Target, a DUF3240 domain-containing protein from Bacteroidia: MKLIYCTCNVSMLETLVEIIEEEKISEYQIVEQVLAKSRRSEPRLNTAVWPGYNSAVFMQVNDEEKVINFVNRIKEVNGSIFNPAELITVCVWKLDDYIFE

Starting antibody Fv (numbered sequentially per chain; H: marks heavy, L: light, and unprefixed residues are the target's): VH: EVHLLESGGNLVQPGGSLRLSCAASGFFMKIYHMSWVRQAPGKGLEWVSGVRGSDGTTDYADAVKGRFTITRDNSKNTLYLQMNSLRAEDTAIYYCAKMRRLGNSNTISSWGQGTLVTVSS VL: DIQMTQSPSSLSASVGDRVTITCQASQDIYNYLAWYQQKPGKAPELRIYDASNLYTGVPSRFSGSGSGTDFTFTISSLQPEDIATYYCQQAKTYPLTFGPGTKVDIK

Predicted structure:
């Protein structure tokens, strides 16, 4: 069982969720607005000085092939992006415990 | 499963108005680009109007600019097309379309069944 | 606006035949091209995106190729359920524009 966490500029949420759906990942939660800072782009703090925000998506995936395919799809998207603000961040964790509701 | 259901197509006189609705299920409409595409009887496909996902920016084909207005009610997961000053050349089946946007490529992954608009005296 | 053309406007072929449809854009659209199948009395359905990629659930007898301005759609072995009109669509810029369609029949 893996937890996948993605964050991206809100403009890329549509692309991210479409990949999730196409890879048949059925368990995910969207946090529509997160404030973000990264080493490679301007902060997104939803203020006049630092405008914009990210979105985040959490996924619970028990099929290792789906995890590998999903990560590869995100690598492909990032490889074709011209604007660094559109890069998608992916983190993958092993889960020690998972209780399905 | 994505499902799109159009309604509101009718017979109207030239200069008249109609409002089309598209009820959506199986996805969060507010995240996705949505479009209206029309097809005149026996003719090909024509993109009419679109609305962007998160920022809600709208766009229109030149043939309908100033006459048609696309809106979206995210609380009802419903897309609308307000059509004013209708002309005979607006006669078509109108399809609701869920866009598939990967990077900068804009395709249509799901279509509704369509609703017929007839503009005739 | 980007104009799209298709050839032929119609064709008839036998079951099992290889069918080829071409599409041309008035300007460079890279690989941003989609192909749709519209069966009689039905809404269109996406078959190919980004010129050569099969959409989910599409049979492997369908394929696409090309880049820039010239594109090809192929059915390697025509089946009875493939009777439809096929449309290309440039996916690069708004307004999105479609080819005029190619009607495919079984003889």

All structures and effects on binding were computed, and none has been checked by experiment.

## Design 1

In our computational screen, H:Y32N was predicted to weaken binding sharply. In the starting baseline, H:Tyr32 of CDR-H1 lay against Glu14, Val17 and Glu18 on a target helix and hydrogen-bonded to Glu18. The variant could not be placed reliably on the target. Asparagine can form hydrogen bonds but is much shorter and has no ring, so lost surface coverage was a plausible cause. The edit was dropped.

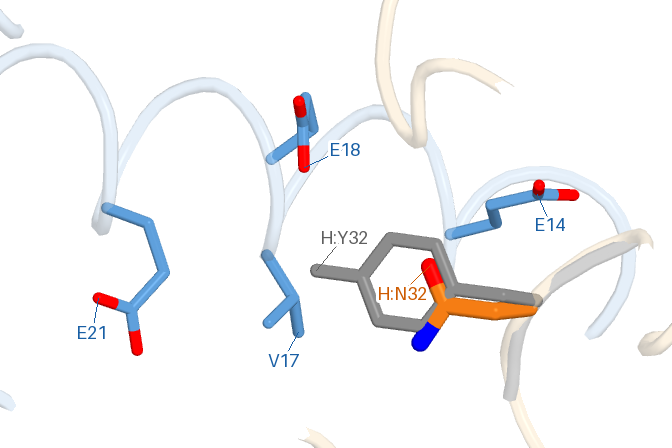
H:Y32N laid onto the baseline pose near Glu14, Val17, Glu18 and Glu21, with the old side chain gray, the new one orange and target residues blue. In every panel, a dashed line is a polar contact in that particular model; the text goes by what most predictions agree on, which may be fewer bonds.

## Design 2

With H:S54Q, the predicted strength of the complex stayed about the same. H:Ser54 in CDR-H2 only grazed Val10, whereas the longer glutamine rested against it. A backbone hydrogen bond also appeared between H:Gly103 and Thr15. These additions brought no evident benefit, and the baseline was retained.

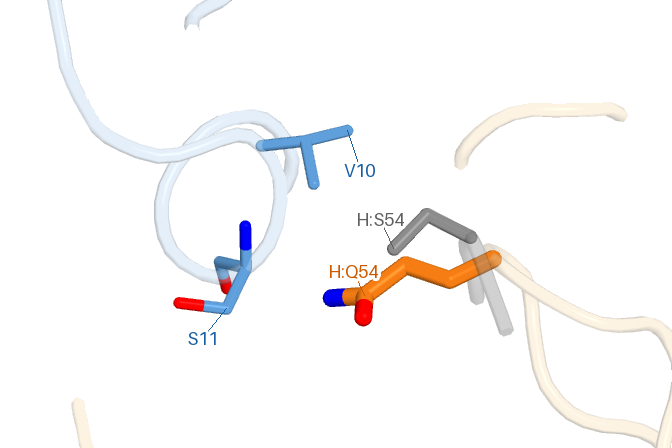
H:S54Q beside Val10 and Ser11.

## Design 3

The annotation for H:R101N + H:L102M was strongly affinity-reducing, by prediction. In CDR-H3, H:Arg101 had made a backbone hydrogen bond to Thr15, and H:Leu102 had covered Thr15 and Ile19. No dependable arrangement of the complex emerged. A short polar residue next to a flexible, unbranched one may have fitted the helix poorly, but the two effects could not be separated. Neither edit was kept.

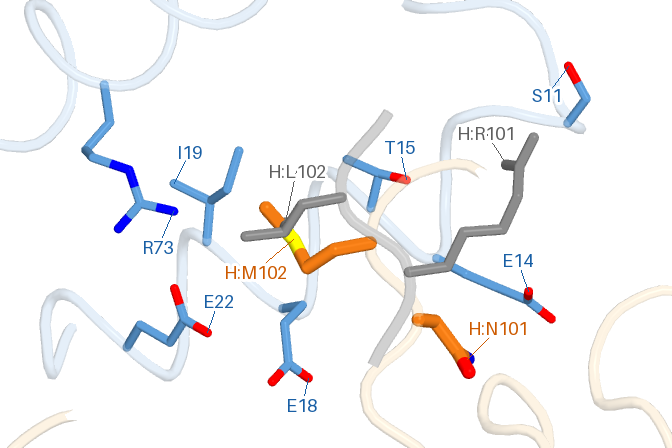
H:R101N + H:L102M with Ser11, Glu14, Thr15, Glu18, Ile19, Glu22 and Arg73.

## Design 4

If tested, H:N104Y would be expected to come out ahead of the baseline. H:Asn104 in CDR-H3 had no persistent contact with the target. Tyrosine reached Ile81, Phe82 and Glu86, and hydrogen-bonded to Glu86 and the Phe82 backbone. Its ring and hydroxyl appeared well suited to a patch offering both nonpolar surface and polar partners. The backbone bond from H:Gly103 to Thr15 also formed, although it had given no evident advantage in design 2. This design became the baseline.

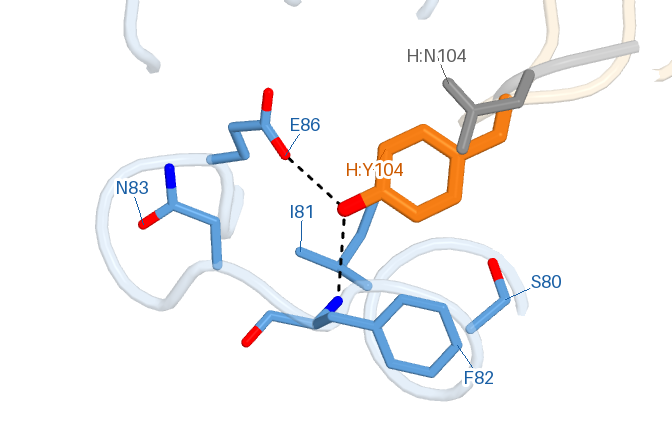
H:N104Y with Ser80, Ile81, Phe82, Asn83 and Glu86.

## Design 5

In our computational screen, H:R101K + H:L102I was predicted to strengthen binding. H:Lys101 preserved the positive charge, the contact with Glu14 and the backbone bond to Thr15 that arginine had provided in the baseline. H:Ile102 still met Thr15 and Glu18 but lacked leucine's contact with Ile19. The contacts therefore did not explain the gain, and neither edit could be credited alone. Both entered the baseline.

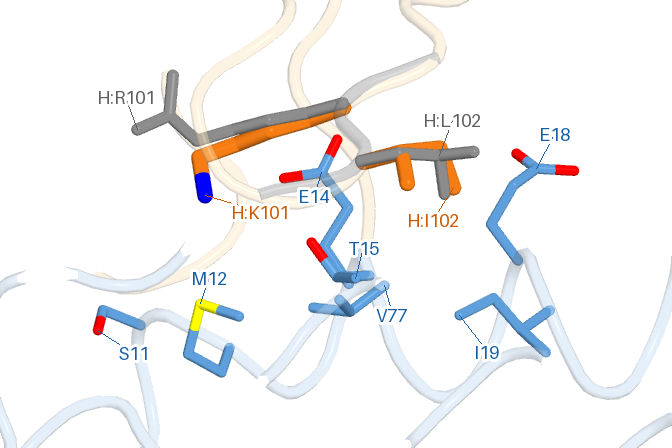
H:R101K + H:L102I among Ser11, Met12, Glu14, Thr15, Glu18, Ile19 and Val77.

## Design 6

After H:I31F, the modeled complex held together about as well as before. H:Ile31 in CDR-H1 had touched Glu14 and Val17, while phenylalanine lay against Leu13 and the strand residue Ile30. The ring seemed to trade one set of contacts for another of similar value. The baseline was unchanged.

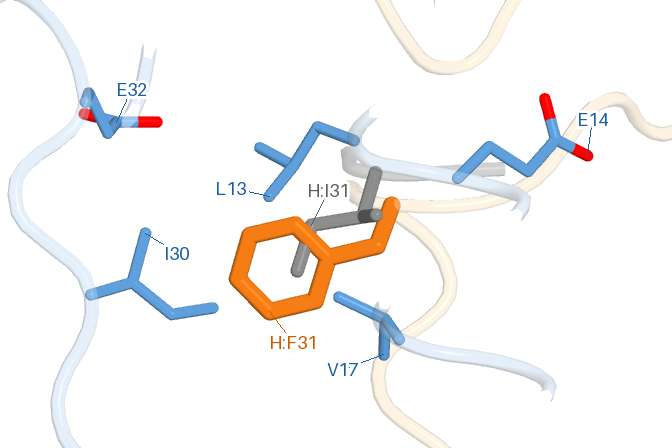
H:I31F near Leu13, Glu14, Val17, Ile30 and Glu32.

## Design 7

For H:Y32W + H:I102F + H:Y104K, the computed annotation was severely affinity-reducing. The replaced residues had engaged Glu14 and Glu18 (H:Tyr32), Thr15 and Glu18 (H:Ile102), and the Ile81, Phe82 and Glu86 patch (H:Tyr104). The variant's binding orientation was uncertain. Larger rings might have crowded the helix, and lysine could not reproduce tyrosine's flat ring, but no single cause was isolated. All three edits were discarded.

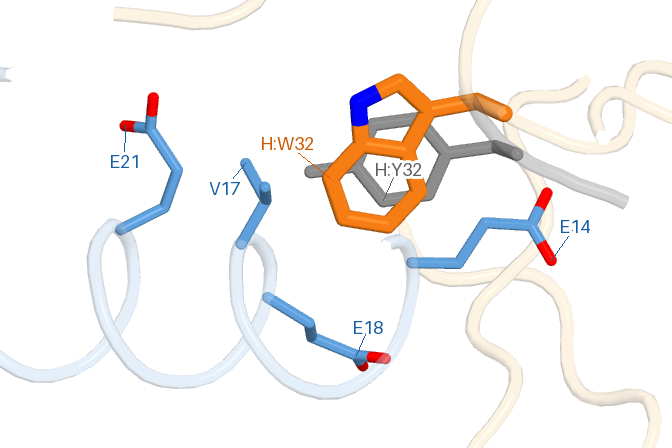
H:Y32W, one of this design's edits, with Glu14, Val17, Glu18 and Glu21.

## Design 8

In a test, H:I31R + H:Y32F + H:Y104M would be expected to fall behind the baseline. H:Arg31 exchanged isoleucine's contacts with Glu14 and Val17 for Ile30 and Glu32, forming a salt bridge with the latter. H:Phe32 kept Glu18 but lost Glu14. H:Met104 only brushed Ser80 and Glu86, without tyrosine's hydrogen bonds or its contacts with Ile81 and Phe82. The new salt bridge apparently did not offset the losses, and the baseline stood.

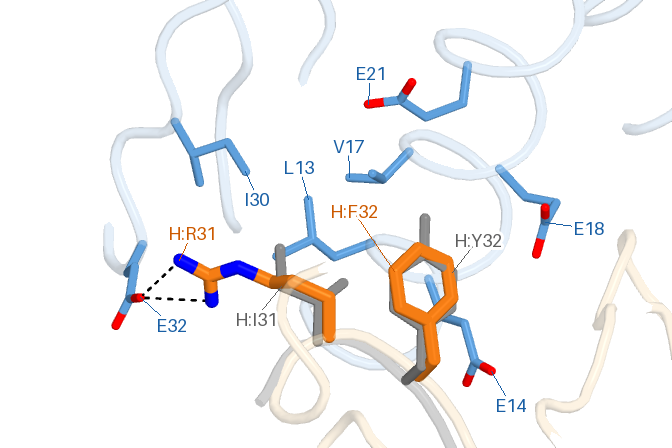
H:I31R + H:Y32F, shown with Leu13, Glu14, Val17, Glu18, Glu21, Ile30 and Glu32.

## Design 9

In our computational screen, H:Y32F alone was predicted to leave binding essentially unchanged. Phenylalanine retained tyrosine's contacts with Glu14 and Glu18 and also met Val17. Together with design 1, this suggested that the ring mattered more than the hydroxyl. It also made this edit an unlikely sole cause of the decline in design 8. The baseline kept tyrosine.

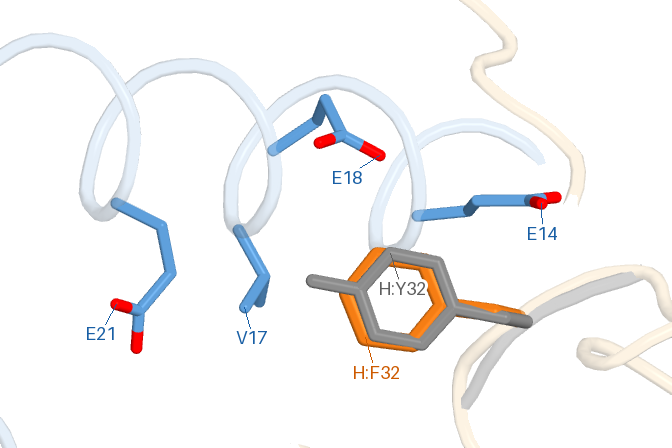
H:Y32F alongside Glu14, Val17, Glu18 and Glu21.

## Design 10

Owing to H:I31F + H:H33T + L:K92I, the complex was predicted to strengthen. H:Phe31 met Ile30 in place of Glu14 and Val17. In the same loop, H:Thr33 preserved histidine's backbone and side-chain hydrogen bonds to Glu14 with less bulk against it. The neighboring H:Tyr32 gained Val17 and lost Glu14. Neither L:Lys92 nor L:Ile92, in CDR-L3, had a lasting target contact.

Since H:I31F alone had been neutral, the gain probably involved the other edits or their combination, though the contacts did not reveal how. All three were carried into the new baseline.

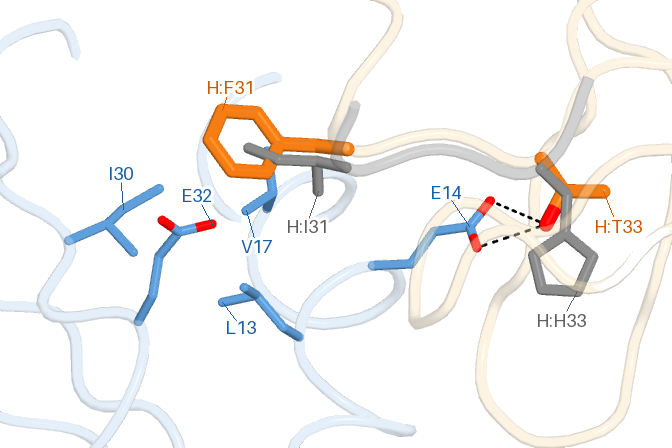
H:I31F + H:H33T, shown with Leu13, Glu14, Val17, Ile30 and Glu32.

## Design 11

The predicted annotation for H:Y32W + H:R100V + H:K101E was strongly affinity-reducing, and the complex could not be modeled with confidence. H:Tyr32 had covered Val17 and Glu18. In CDR-H3, H:Arg100 had lain along Glu18 and formed a salt bridge with Glu22, while H:Lys101 had contacted Glu14 and Thr15. Removing two positive charges and adding a negative one probably suited this acidic helix poorly, although tryptophan's bulk could also have contributed. The edits were not adopted.

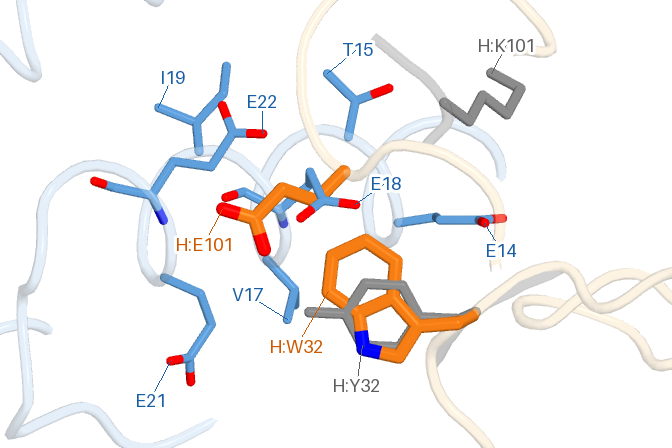
H:Y32W + H:K101E laid onto the baseline pose near Glu14, Thr15, Val17, Glu18, Ile19, Glu21 and Glu22.

## Design 12

If tested, H:R100K + H:G103A + H:Y104I would be expected to trail the baseline by a wide margin. Like arginine, H:Lys100 met Glu18, paired with Glu22 and sat near the similarly charged Arg73. H:Ala103 kept glycine's backbone bond to Thr15. H:Ile104, however, made only a glancing contact with Phe82, losing Ile81 and the hydrogen bonds to Phe82 and Glu86. This was the most visible loss, but not necessarily the only cost. The baseline was retained.

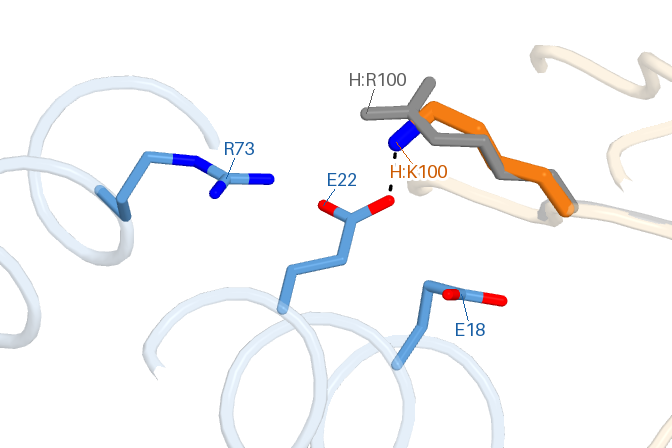
H:R100K, one of this design's edits, with Glu18, Glu22 and Arg73.

## Design 13

In our computational screen, H:K98R + H:Y104G was predicted to weaken binding greatly. H:Arg98 in CDR-H3 maintained lysine's salt bridge with Glu18. H:Gly104 gave up tyrosine's hold on Ile81, Phe82 and Glu86, and H:Tyr32 lost contact with Glu18. Removing the ring and making the loop more flexible offered a plausible explanation, though the bulkier arginine might also have disturbed its neighbors. Both edits were dropped.

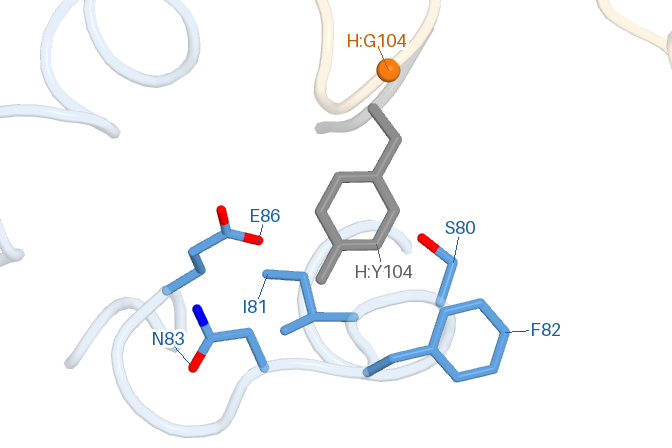
H:Y104G, one of this design's edits, with Ser80, Ile81, Phe82, Asn83 and Glu86.

## Design 14

Owing to H:T33Q + H:S54D, the modeled complex weakened. H:Gln33 retained the backbone hydrogen bond to Glu14 but not the side-chain bond that both histidine and threonine had made. H:Asp54 rested on Ser11, where serine had lightly touched Val10, Ser11 and Glu14. Either the missing bond or a new negative charge near Glu14 could have been responsible. The baseline stayed in place.

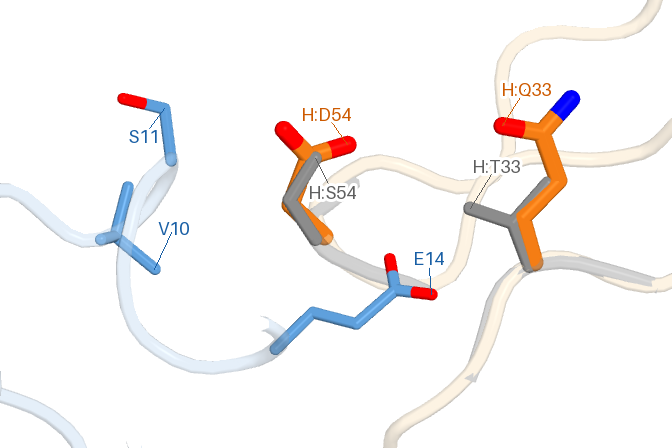
H:T33Q + H:S54D near Val10, Ser11 and Glu14.

## Design 15

The annotation for H:R100K alone was affinity-reducing, as computed. Lysine reproduced the contact with Glu18, the salt bridge with Glu22 and the proximity to Arg73, so the contacts did not account for the decline. Arginine's broad guanidinium group may have engaged the glutamates more effectively. The result suggested that this edit had also contributed to the loss in design 12, and arginine was kept.

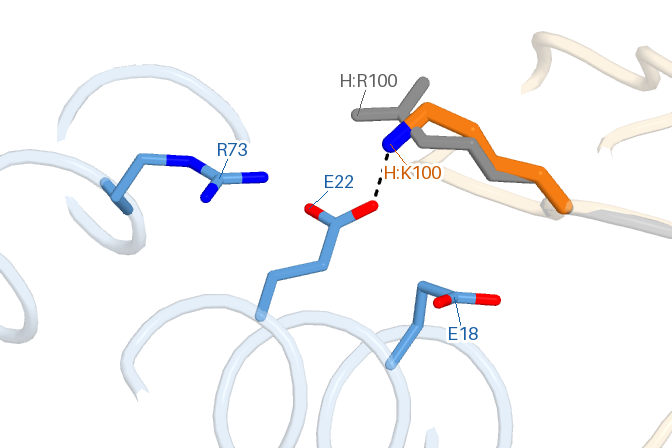
H:R100K beside Glu18, Glu22 and Arg73.

## Design 16

Put to a test, H:I102K + L:Y32I would be expected to finish far behind the baseline. There, H:Ile102 had covered Thr15, Glu18 and Ile19. Lysine kept only Glu18 of these and formed a salt bridge with Glu22, but brought another positive charge close to Arg73. In CDR-L1, L:Ile32 lost tyrosine's faint contact with Ser80. H:Tyr32 also lost Glu18, and H:Tyr104 lost Ile81. An extra charge pair seemed a poor exchange for nonpolar contact, although the light-chain edit's share was unresolved. Neither edit was retained.

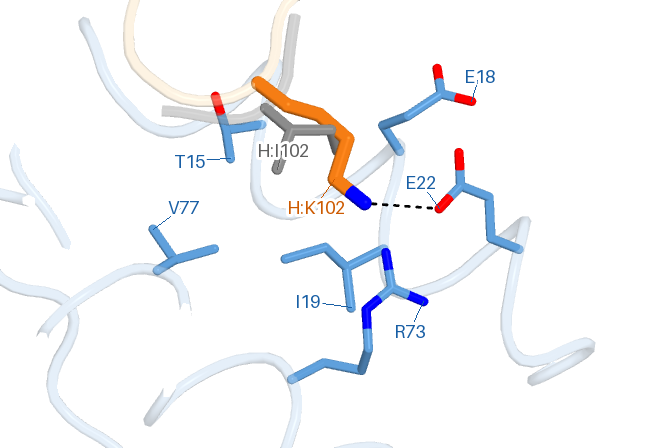
H:I102K, one of this design's edits, with Thr15, Glu18, Ile19, Glu22, Arg73 and Val77.

## Design 17

In our computational screen, H:Y104A was predicted to weaken binding. Alanine made no sustained target contact, forfeiting tyrosine's fit against Ile81 and Phe82 and its hydrogen bonds to Glu86 and the Phe82 backbone. This single edit mirrored design 4 and supported a direct role for the tyrosine side chain, which stayed in the baseline.

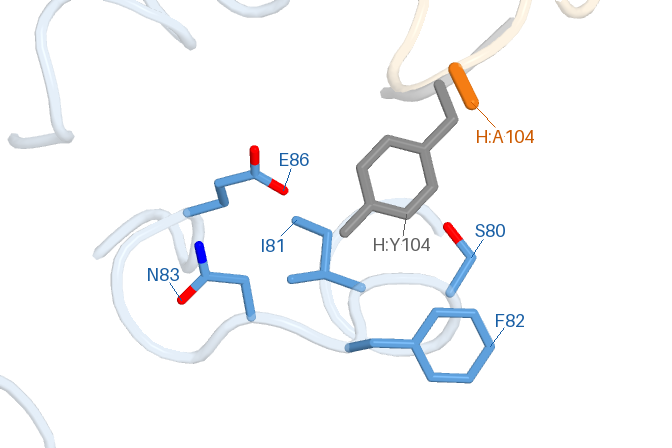
H:Y104A near Ser80, Ile81, Phe82, Asn83 and Glu86.

## Design 18

Owing to H:Y32I + H:R100E + L:Y32R, the complex was predicted to weaken substantially, and its geometry was left unresolved. The edits removed the ring lying over Val17 and Glu18, reversed the charge paired with Glu22, and replaced the light-chain tyrosine that skimmed Ser80. H:Glu100 might have complemented Arg73, but repulsion from Glu18 and Glu22 plausibly outweighed this. The individual effects were not separable, and none of the edits was kept.

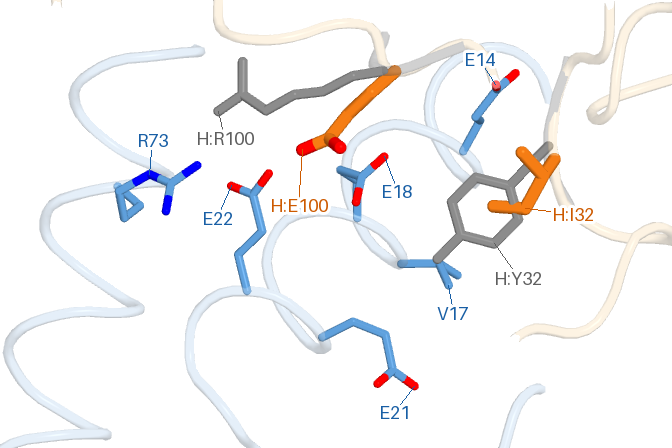
H:Y32I + H:R100E laid onto the baseline pose near Glu14, Val17, Glu18, Glu21, Glu22 and Arg73.

## Final design and target preferences

The best overall was design 10, carrying H:I31F + H:H33T + H:R101K + H:L102I + H:N104Y + L:K92I. Its interface was modeled with confidence, and its predicted binding was far better than that of the starting antibody.

Final sequence: VH: EVHLLESGGNLVQPGGSLRLSCAASGFFMKFYTMSWVRQAPGKGLEWVSGVRGSDGTTDYADAVKGRFTITRDNSKNTLYLQMNSLRAEDTAIYYCAKMRKIGYSNTISSWGQGTLVTVSS VL: DIQMTQSPSSLSASVGDRVTITCQASQDIYNYLAWYQQKPGKAPELRIYDASNLYTGVPSRFSGSGSGTDFTFTISSLQPEDIATYYCQQAITYPLTFGPGTKVDIK

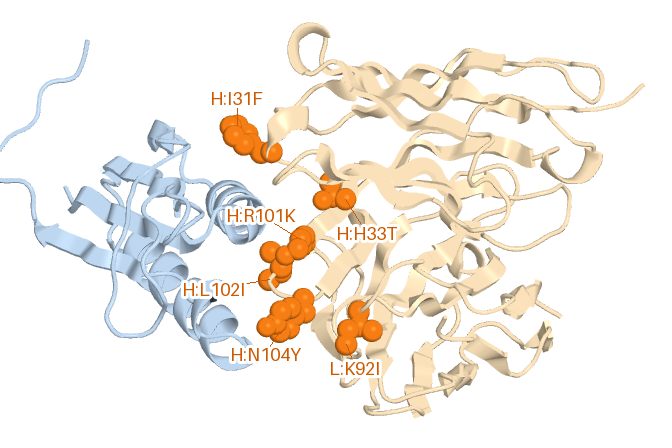
The whole final complex, with the target pale blue, the binder pale orange and side chains that differ from the start as orange spheres.

The predictions favored an interface carried by CDR-H1 and CDR-H3, with positive charges facing the target's glutamates. H:Lys98 paired with Glu18, H:Arg100 with Glu22 and H:Lys30 with Glu32, while H:Lys101 lay against Glu14. At H:100, arginine was preferred to lysine. Backbone bonds from H:Lys101 and H:Gly103 held Thr15.

Between these charges, the models favored tyrosine or phenylalanine at H:32 over Val17 and Glu18, a branched nonpolar residue at H:102 over Thr15 and Ile19, and a side chain at H:33 that hydrogen-bonded to Glu14. H:31 accepted isoleucine or phenylalanine. The best-supported gain was tyrosine at H:104, which extended the interface to Ile81, Phe82 and Glu86.

The predictions argued against replacing H:Tyr104 or removing the ring at H:32. On weaker evidence from combined edits, they also disfavored tryptophan at H:32, lysine at H:102 near Arg73, and acidic residues facing the helix that bears Glu14, Glu18 and Glu22.